# Mutating a minibinder against a Flavobacteriaceae outer membrane β-barrel

Target, an outer membrane β-barrel protein from Flavobacteriaceae: MKKLFLAAFAVFAFASVNAQEFKAGVNAGLPIGDAGDFSTFAIAVELGYLFEVSEDFQAGPTVGFNHSFGDSDIIDEDFSWLPIAAAGRFAVSEEFTLGADLGYAIGVAPDGIDSGFYYAPRVQYGVSDALDIVLAYRGISLDGISWSQITLGVEFGL

Starting design, a 73-residue minibinder: SAPTMLEELKKEFSKKDAKKLQKLFDDMKKKFFDLFIEVAKADGGDFKGVKKAFKKFAKAAVKFFDYIYKKLN

Structure prediction before any mutation:
């Protein structure tokens, strides 16, 4: 198991000699599915370091912070996770990029909240060379439920 | 080759300020990758090391963005 993690790290370190971009994202959205039973609004902030694997494909690690605001009629709690993921981005045209983030959302709040598999398919539209609009589905697979939201936001190079 | 916030700001900053900005960026970048080293070490659902590395990364990110804010005001 540790040999596999070290091999993955060596691949990341090797890939760092290629052209790379830090990307920052700020997103807001609405819960869907099970999350809508307990929350009303969500934000997601994220930072990724993308390597140019080929001319039209980028991949790399991401970290974020996802916060869902609890529905005060149902619960006096907000819900937070730290998603740690691998991102893939495939340019399908000069303006449009399809992507997905796959990883794990570490539970942060409230105390004892479950962690789970994180998945976030997304589409990005380049409004300029420096700025994309991002529409994403952001899901966390928890035991017996799916904590999901649809978000709209922006992504830019750092 | 796309424009980045760092490179655009360095064009507007003095040479001294651009060096400081670059140092803060490099520190944030180091701590970002340190975080993923801790992810690779995590075992059995114990994320204490990952959470500690995230705090260090977040502090570095705040320093980077706060410096930008102060220089633009």
């Amino acid at each position: 198991m540790k040999k596999l993690f070290l091999a993955a790290f060596a691949v990341f370190a090797f890939a760092s000699v290629n052209a790379q971009e830090f990307k920052a994202g700020v997103n807001a959205g609405l819960p869907i599915g099970d999350a809508g039973d307990f929350s009303t609004f969500a934000i997601a902030v994220e930072l990724g370091y993308l390597f140019e694997v080929s001319e039209d494909f980028q991949a790399g690690p991401t970290v974020g912070f996802n916060h869902s605001f609890g529905d005060s009629d149902i619960i006096d709690e907000d819900f937070s996770w730290l998603p740690i993921a691998a991102a893939g981005r495939f340019a399908v045209s000069e303006e449009f990029t399809l992507g997905a983030d796959l990883g794990y959302a570490i539970g942060v709040a409230p105390d004892g909240i479950d962690s789970g598999f994180y998945y976030a398919p997304r589409v990005q539209y380049g409004v300029s060379d420096a700025l994309d609009i991002v529409l994403a589905y952001r899901g966390i697979s928890l035991d017996g439920i799916s904590w999901s939201q649809i978000t709209l936001g922006v992504e830019f190079g750092l | 080759s796309a424009p980045t916030m760092l490179e655009e700001l360095k064009k507007e900053f003095s040479k001294k300020d651009a060096k400081k900005l670059q140092k803060l960026f490099d520190d944030m970048k180091k701590k970002f990758f340190d975080l993923f080293i801790e992810v690779a070490k995590a075992d059995g659902g114990d994320f204490k090391g990952v959470k500690k590395a995230f705090k260090k990364f977040a502090k570095a990110a705040v320093k980077f963005f706060d410096y930008i804010y102060k220089k633009l005001n």

The site is a largely hydrophobic stretch of the target's strands, including Phe22, Leu47, Tyr49, Val63, Leu82, Ile84 and Ile106, together with Leu158 at the end of the chain. The binder meets it with helices 2 and 3 and its N-terminal segment. All structures and binding outcomes here are computed, and none is measured.

## Step 1: A40I/F65R

Binder Ala40 rests on target Phe5, and binder Phe65 on target Leu158. A40I/F65R is predicted to impair binding severely, so the starting design remains the current lead. No reliable pose emerges. A charged arginine may suit the leucine poorly, though the bulkier isoleucine could also be responsible.

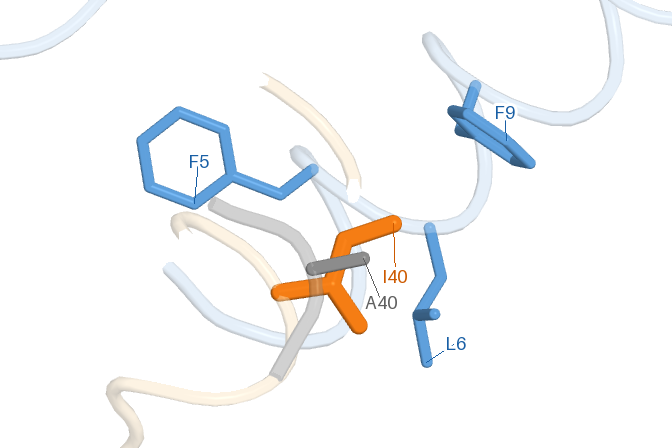
A40I near target Phe5, Leu6 and Phe9, with the old side chain gray, the new one orange and target residues blue. In every panel, a dashed line is a polar contact in that particular model; only those that persist from model to model count as bonds in the text.

## Step 2: I37R/F57Y

Binder Ile37 has no consistent target contact, while Phe57 lies against target Leu47 and Val63. For the I37R/F57Y variant, the interface is predicted to bind far worse. Its placement is uncertain. Tyrosine may bring an unpaired hydroxyl into a nonpolar patch, or arginine may disturb the binder itself.

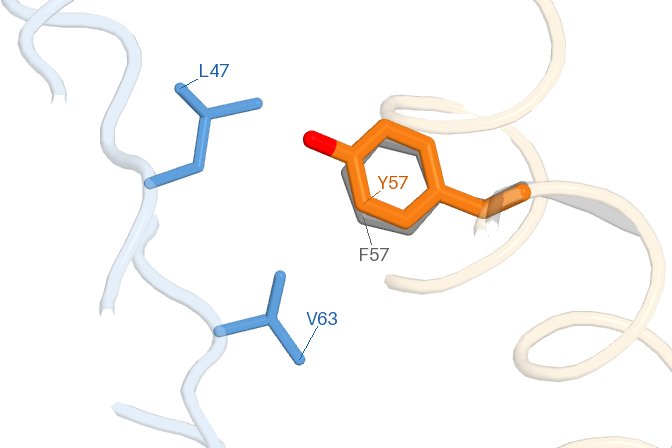
F57Y overlaid on the earlier pose, beside target Leu47 and Val63.

## Step 3: P3A/F65V

Binder Pro3 touches target Asp129, and binder Phe65 covers target Leu158. With P3A/F65V present, the binder's hold is expected to loosen greatly. The model cannot settle on a pose. Alanine may make the loop too flexible, and valine may fall short of the leucine.

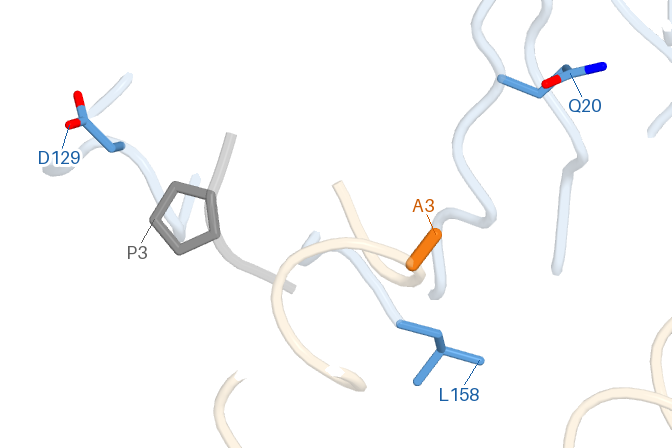
P3A overlaid on the earlier pose, near target Gln20, Asp129 and Leu158.

## Step 4: L6H/A42H

Binder Leu6 makes a backbone hydrogen bond with target Leu158, and Ala42 sits in a loop without a steady target contact. Predicted binding for L6H/A42H shows a loss relative to the current lead. No dependable pose is found. Histidine could make the same backbone bond, so the contacts do not explain the loss.

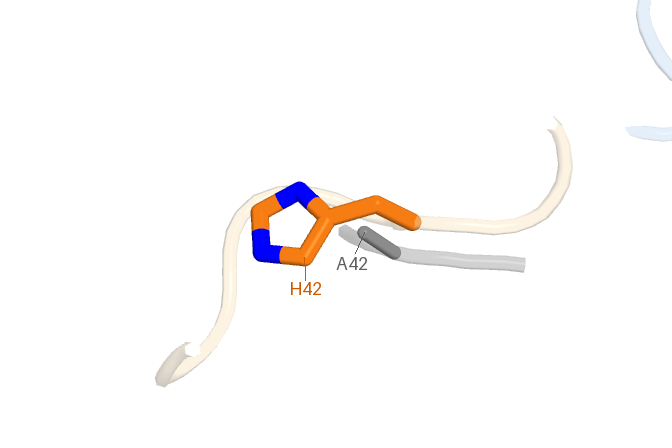
A42H overlaid on the earlier pose, with no target residue close enough to draw.

## Step 5: L35V/F57M

Binder Leu35 and Phe57 both contact target Val63, and Phe57 also reaches target Leu47. Owing to L35V/F57M, the modelled complex strengthens greatly, and this variant becomes the current lead.

Binder Val35 only grazes target Val63 and Ile84, Met57 keeps both of the ring's partners, and binder Phe32 gains target Thr62. Trimming bulk while staying hydrophobic may let the helices seat more closely, although neither mutation is tested alone.

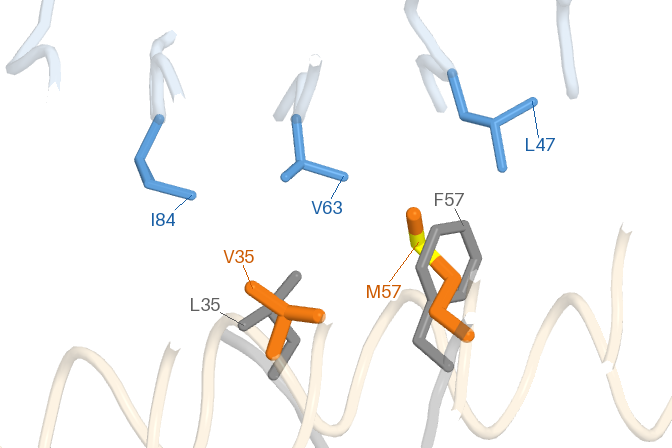
F57M and L35V beside target Leu47, Val63 and Ile84.

## Step 6: M28D/V50Y

In the current lead, binder Met28 meets target Phe22 and Leu47, and binder Val50 meets target Ile106. M28D/V50Y is expected to weaken binding sharply.

Asp28 hardly reaches the methionine's partners. Tyr50 keeps target Ile106, adds Leu82 and Ile84, and hydrogen-bonds to the Leu82 backbone. The cost of a carboxylate beside hydrophobic residues may outweigh these additions, or the tyrosine may crowd the interface.

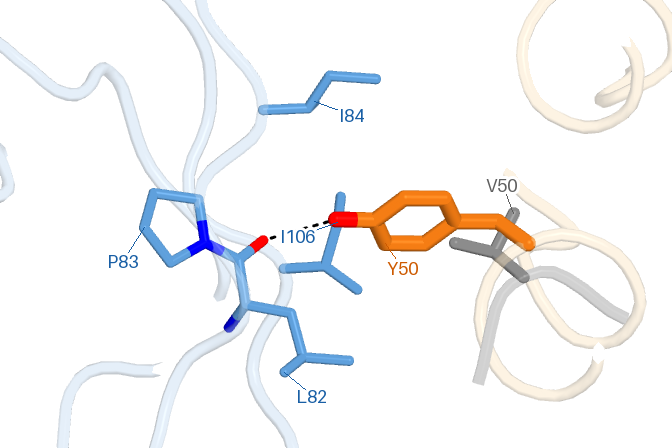
V50Y among target Leu82, Pro83, Ile84 and Ile106.

## Step 7: F32L/F64H

Binder Phe32 spans target Phe22, Leu47, Gly48, Tyr49, Pro61, Thr62 and Val63, while binder Phe64 just brushes target Leu158. The F32L/F64H interface is computed to bind far worse, with no trustworthy pose. Leucine likely cannot fill the space a flat ring occupies over target Gly48, though histidine may contribute.

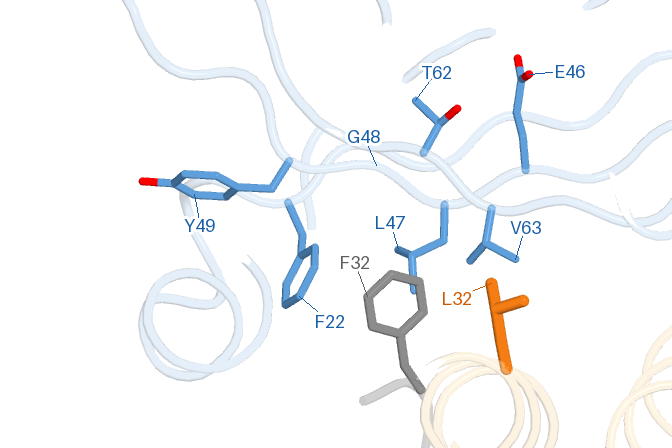
F32L with target Phe22, Leu47, Gly48, Tyr49, Thr62 and Val63.

## Step 8: F25A/F54D

Binder Phe25 contacts target Phe22 and Leu158, and binder Phe54 lies on target Val63, Phe65 and Leu82. With F25A/F54D in place, the predicted hold loosens drastically. The binder has no clear placement. Removing both rings presumably strips away hydrophobic packing, and aspartate would be costly to bury.

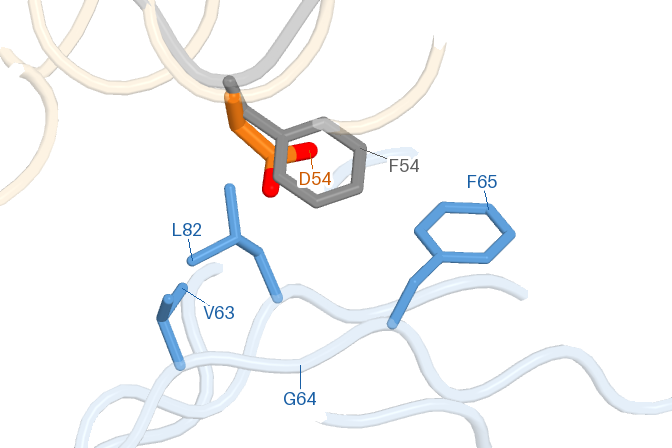
F54D facing target Val63, Gly64, Phe65 and Leu82.

## Step 9: A2P/M5L

Binder Ala2 lightly touches target Glu21 and Asp129. Binder Met5 rests on target Phe156 and Leu158 and makes backbone hydrogen bonds with Gly157 and Leu158. For A2P/M5L, predicted binding shows a gain, and the pair is carried forward.

Pro2 keeps the light contacts, and Leu5 keeps the backbone bonds and target Leu158 but loses Phe156. The contacts offer no clear explanation, though less flexible residues might steady the N-terminus.

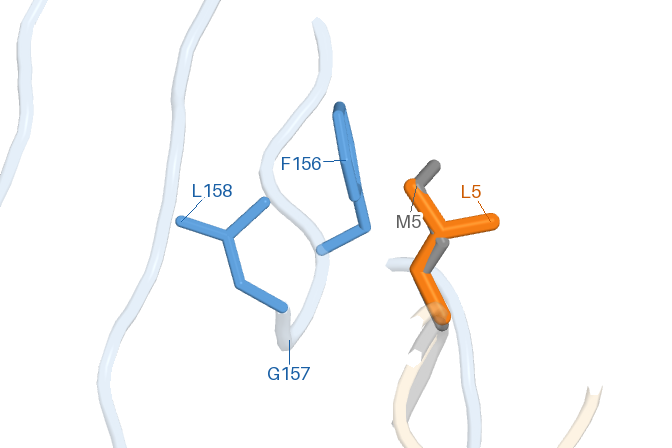
M5L beside target Phe156, Gly157 and Leu158.

## Step 10: P2K/K29Q

Binder Pro2 skims target Glu21 and Asp129, while binder Lys29 lies along target Phe22 and Tyr49. With P2K/K29Q, the complex is predicted to strengthen, making this the current lead.

Gln29 retains both aromatic partners, and a neutral polar side chain may be easier to accommodate there. Binder Lys2 approaches the like charge of target Lys23, which does not account for a gain.

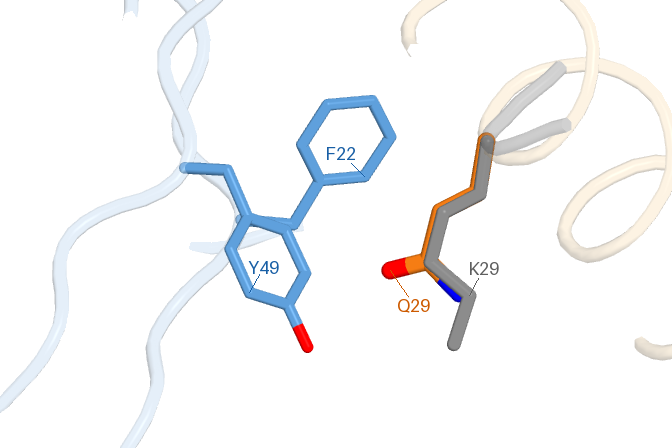
K29Q against target Phe22 and Tyr49.

## Step 11: F33V/V39M

Binder Phe33 contacts target Tyr49, and binder Val39 contacts target Ile84. F33V/V39M is computed to damage binding badly. The pose becomes unreliable. Valine may be too short to reach the tyrosine, and methionine too long for its space.

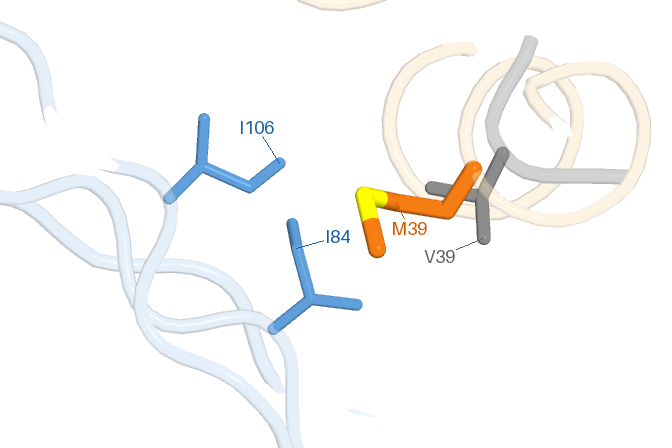
V39M overlaid on the earlier pose, near target Ile84 and Ile106.

## Step 12: Q29I/V35L

Binder Gln29 sits against target Phe22 and Tyr49, and binder Val35 against target Val63. For Q29I/V35L, the modelled interface binds far worse.

Both replacements keep these partners, but binder Phe32 loses target Thr62, the contact gained in step 5. This fits the idea that leucine at binder position 35 hinders close seating, although branched Ile29 could also interfere.

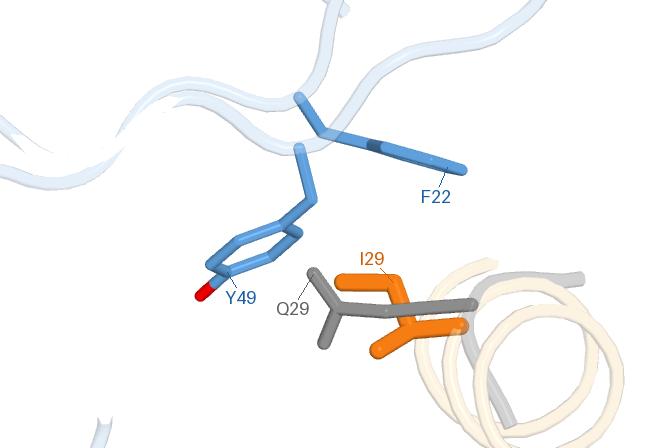
Q29I beside target Phe22 and Tyr49.

## Step 13: L6E/F54V

Binder Leu6 bonds through its backbone to target Leu158, and binder Phe54 covers target Val63, Phe65 and Leu82. Given L6E/F54V, the hold is expected to slacken greatly, and no convincing pose remains. Valine may leave a gap, while glutamate adds charge near the target's hydrophobic end.

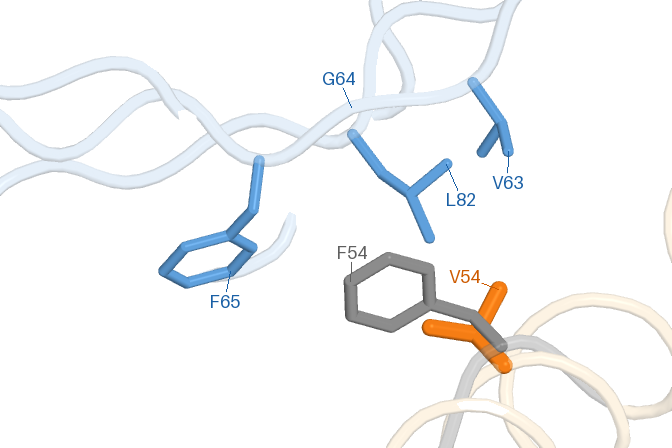
F54V overlaid on the earlier pose, with target Val63, Gly64, Phe65 and Leu82.

## Step 14: F54I/F65S

Binder Phe54 occupies the same patch, and binder Phe65 now touches target Phe156 and Leu158. Computed binding for F54I/F65S shows a large loss against the current lead.

Ile54 keeps target Val63 and Leu82 but misses target Phe65, and Ser65 has no lasting contact. Binder Thr4 also loses target Gly157, and binder Val39 loses target Ile84. The smaller side chains likely leave both patches underfilled.

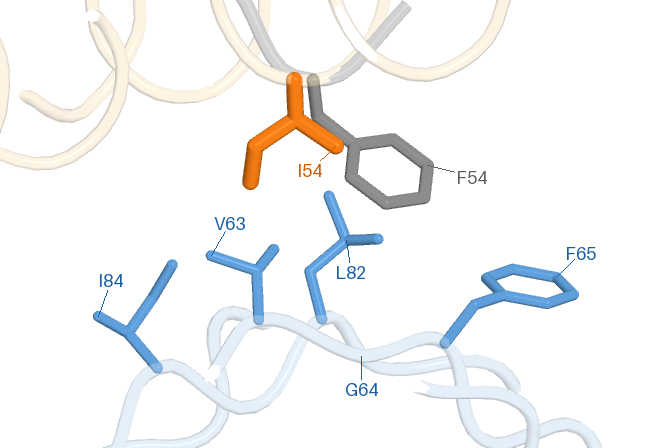
F54I with target Val63, Gly64, Phe65, Leu82 and Ile84.

## Step 15: K2P/F47Y

Binder Lys2 is near target Lys23, and binder Phe47 rests on target Tyr104 and Ile106. With K2P/F47Y, the predicted complex holds about as before, and the current lead stays.

Pro2 again skims target Glu21 and Asp129, and Tyr47 keeps the ring's contacts. Both swaps appear tolerated, unless their effects cancel.

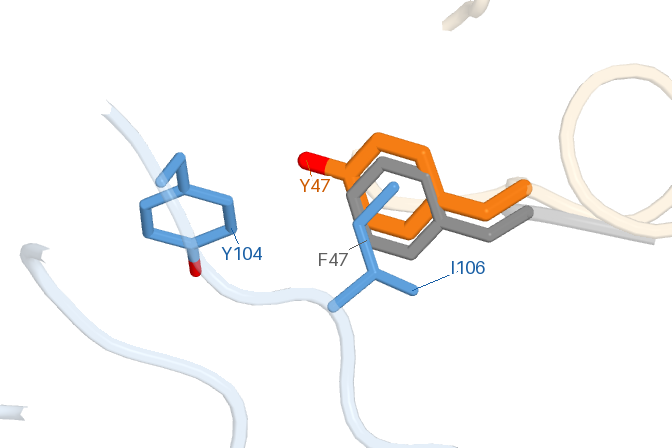
F47Y against target Tyr104 and Ile106.

## Step 16: F33L/M57V

Binder Phe33 meets target Tyr49, and binder Met57 meets target Leu47 and Val63. F33L/M57V is predicted to reduce binding steeply.

The pose shifts. Leu33 has no stable contact, and Val57 only brushes target Val45. Binder Phe54 gains target Gly64, but binder Phe32 loses target Thr62 and binder Lys2 leaves target Lys23. Both replacements may be too short to anchor the helices.

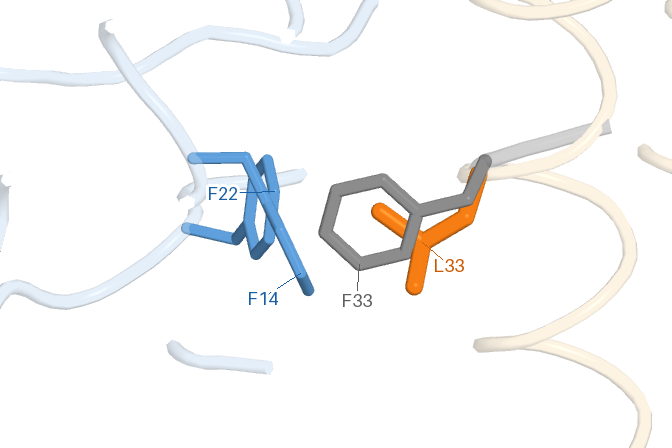
F33L with the old binder laid onto the new pose, near target Phe14 and Phe22.

## Step 17: K2L/F54W

Binder Lys2 neighbours target Lys23, and binder Phe54 sits on target Val63, Phe65 and Leu82. The K2L/F54W interface is predicted to bind far worse.

Leu2 grazes target Glu21 and Asp129. Trp54 hydrogen-bonds to the backbone of target Gly64 but gives up Val63. Binder Val35 and Val39 lose their packing, and binder Leu5 loses its bond to target Leu158. The larger ring may prop the binder away from the barrel.

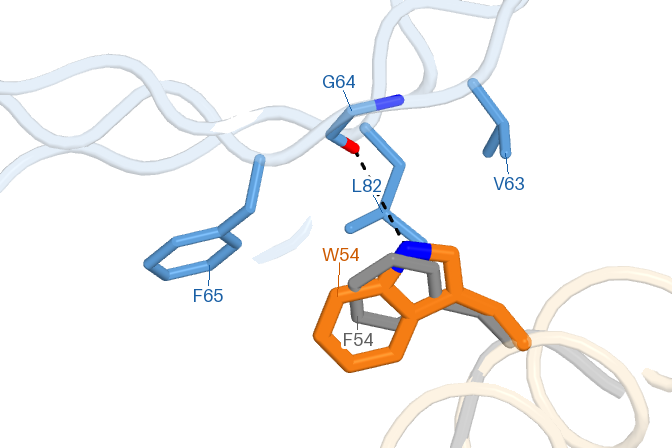
F54W with target Val63, Gly64, Phe65 and Leu82.

## The final design

The best design comes from step 10 and carries A2K/M5L/K29Q/L35V/F57M. It has a confidently modelled interface and is predicted to bind far better than the start.

Final sequence: SKPTLLEELKKEFSKKDAKKLQKLFDDMQKKFFDVFIEVAKADGGDFKGVKKAFKKMAKAAVKFFDYIYKKLN

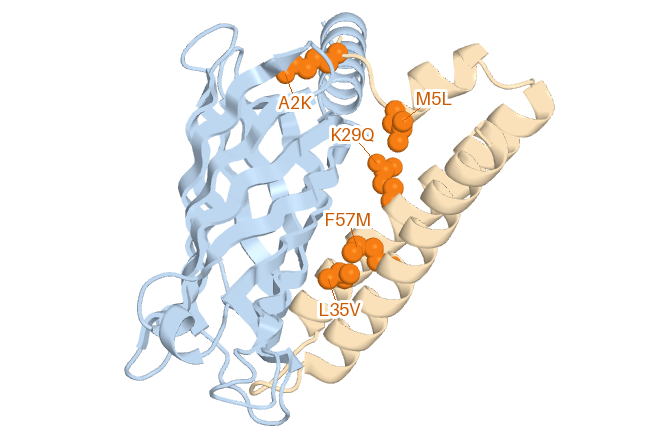
The final complex, with the target pale blue, the binder pale orange and side chains that differ from the start as orange spheres.

## What this target wants

The predictions favor a closely fitted hydrophobic face, with the caveat that every mutation is tested in a pair. Binder Phe32 and Phe36 cover the middle of the site around target Pro61 and Val63. Phenylalanines at binder positions 25, 33, 54 and 65 surround them, and every variant replacing one fares far worse. At position 54, that includes both smaller and larger side chains.

The favored binder pairs a small valine at 35 with a flexible methionine at 57, and has a neutral glutamine at 29. Its Leu5 and Leu6 make backbone hydrogen bonds to the target's C-terminal end. Position 47 appears to accept phenylalanine or tyrosine, and position 2 lysine or proline.

The predictions argue against putting charges on the hydrophobic patches, shrinking the anchoring rings, or adding bulk for an extra hydrogen bond.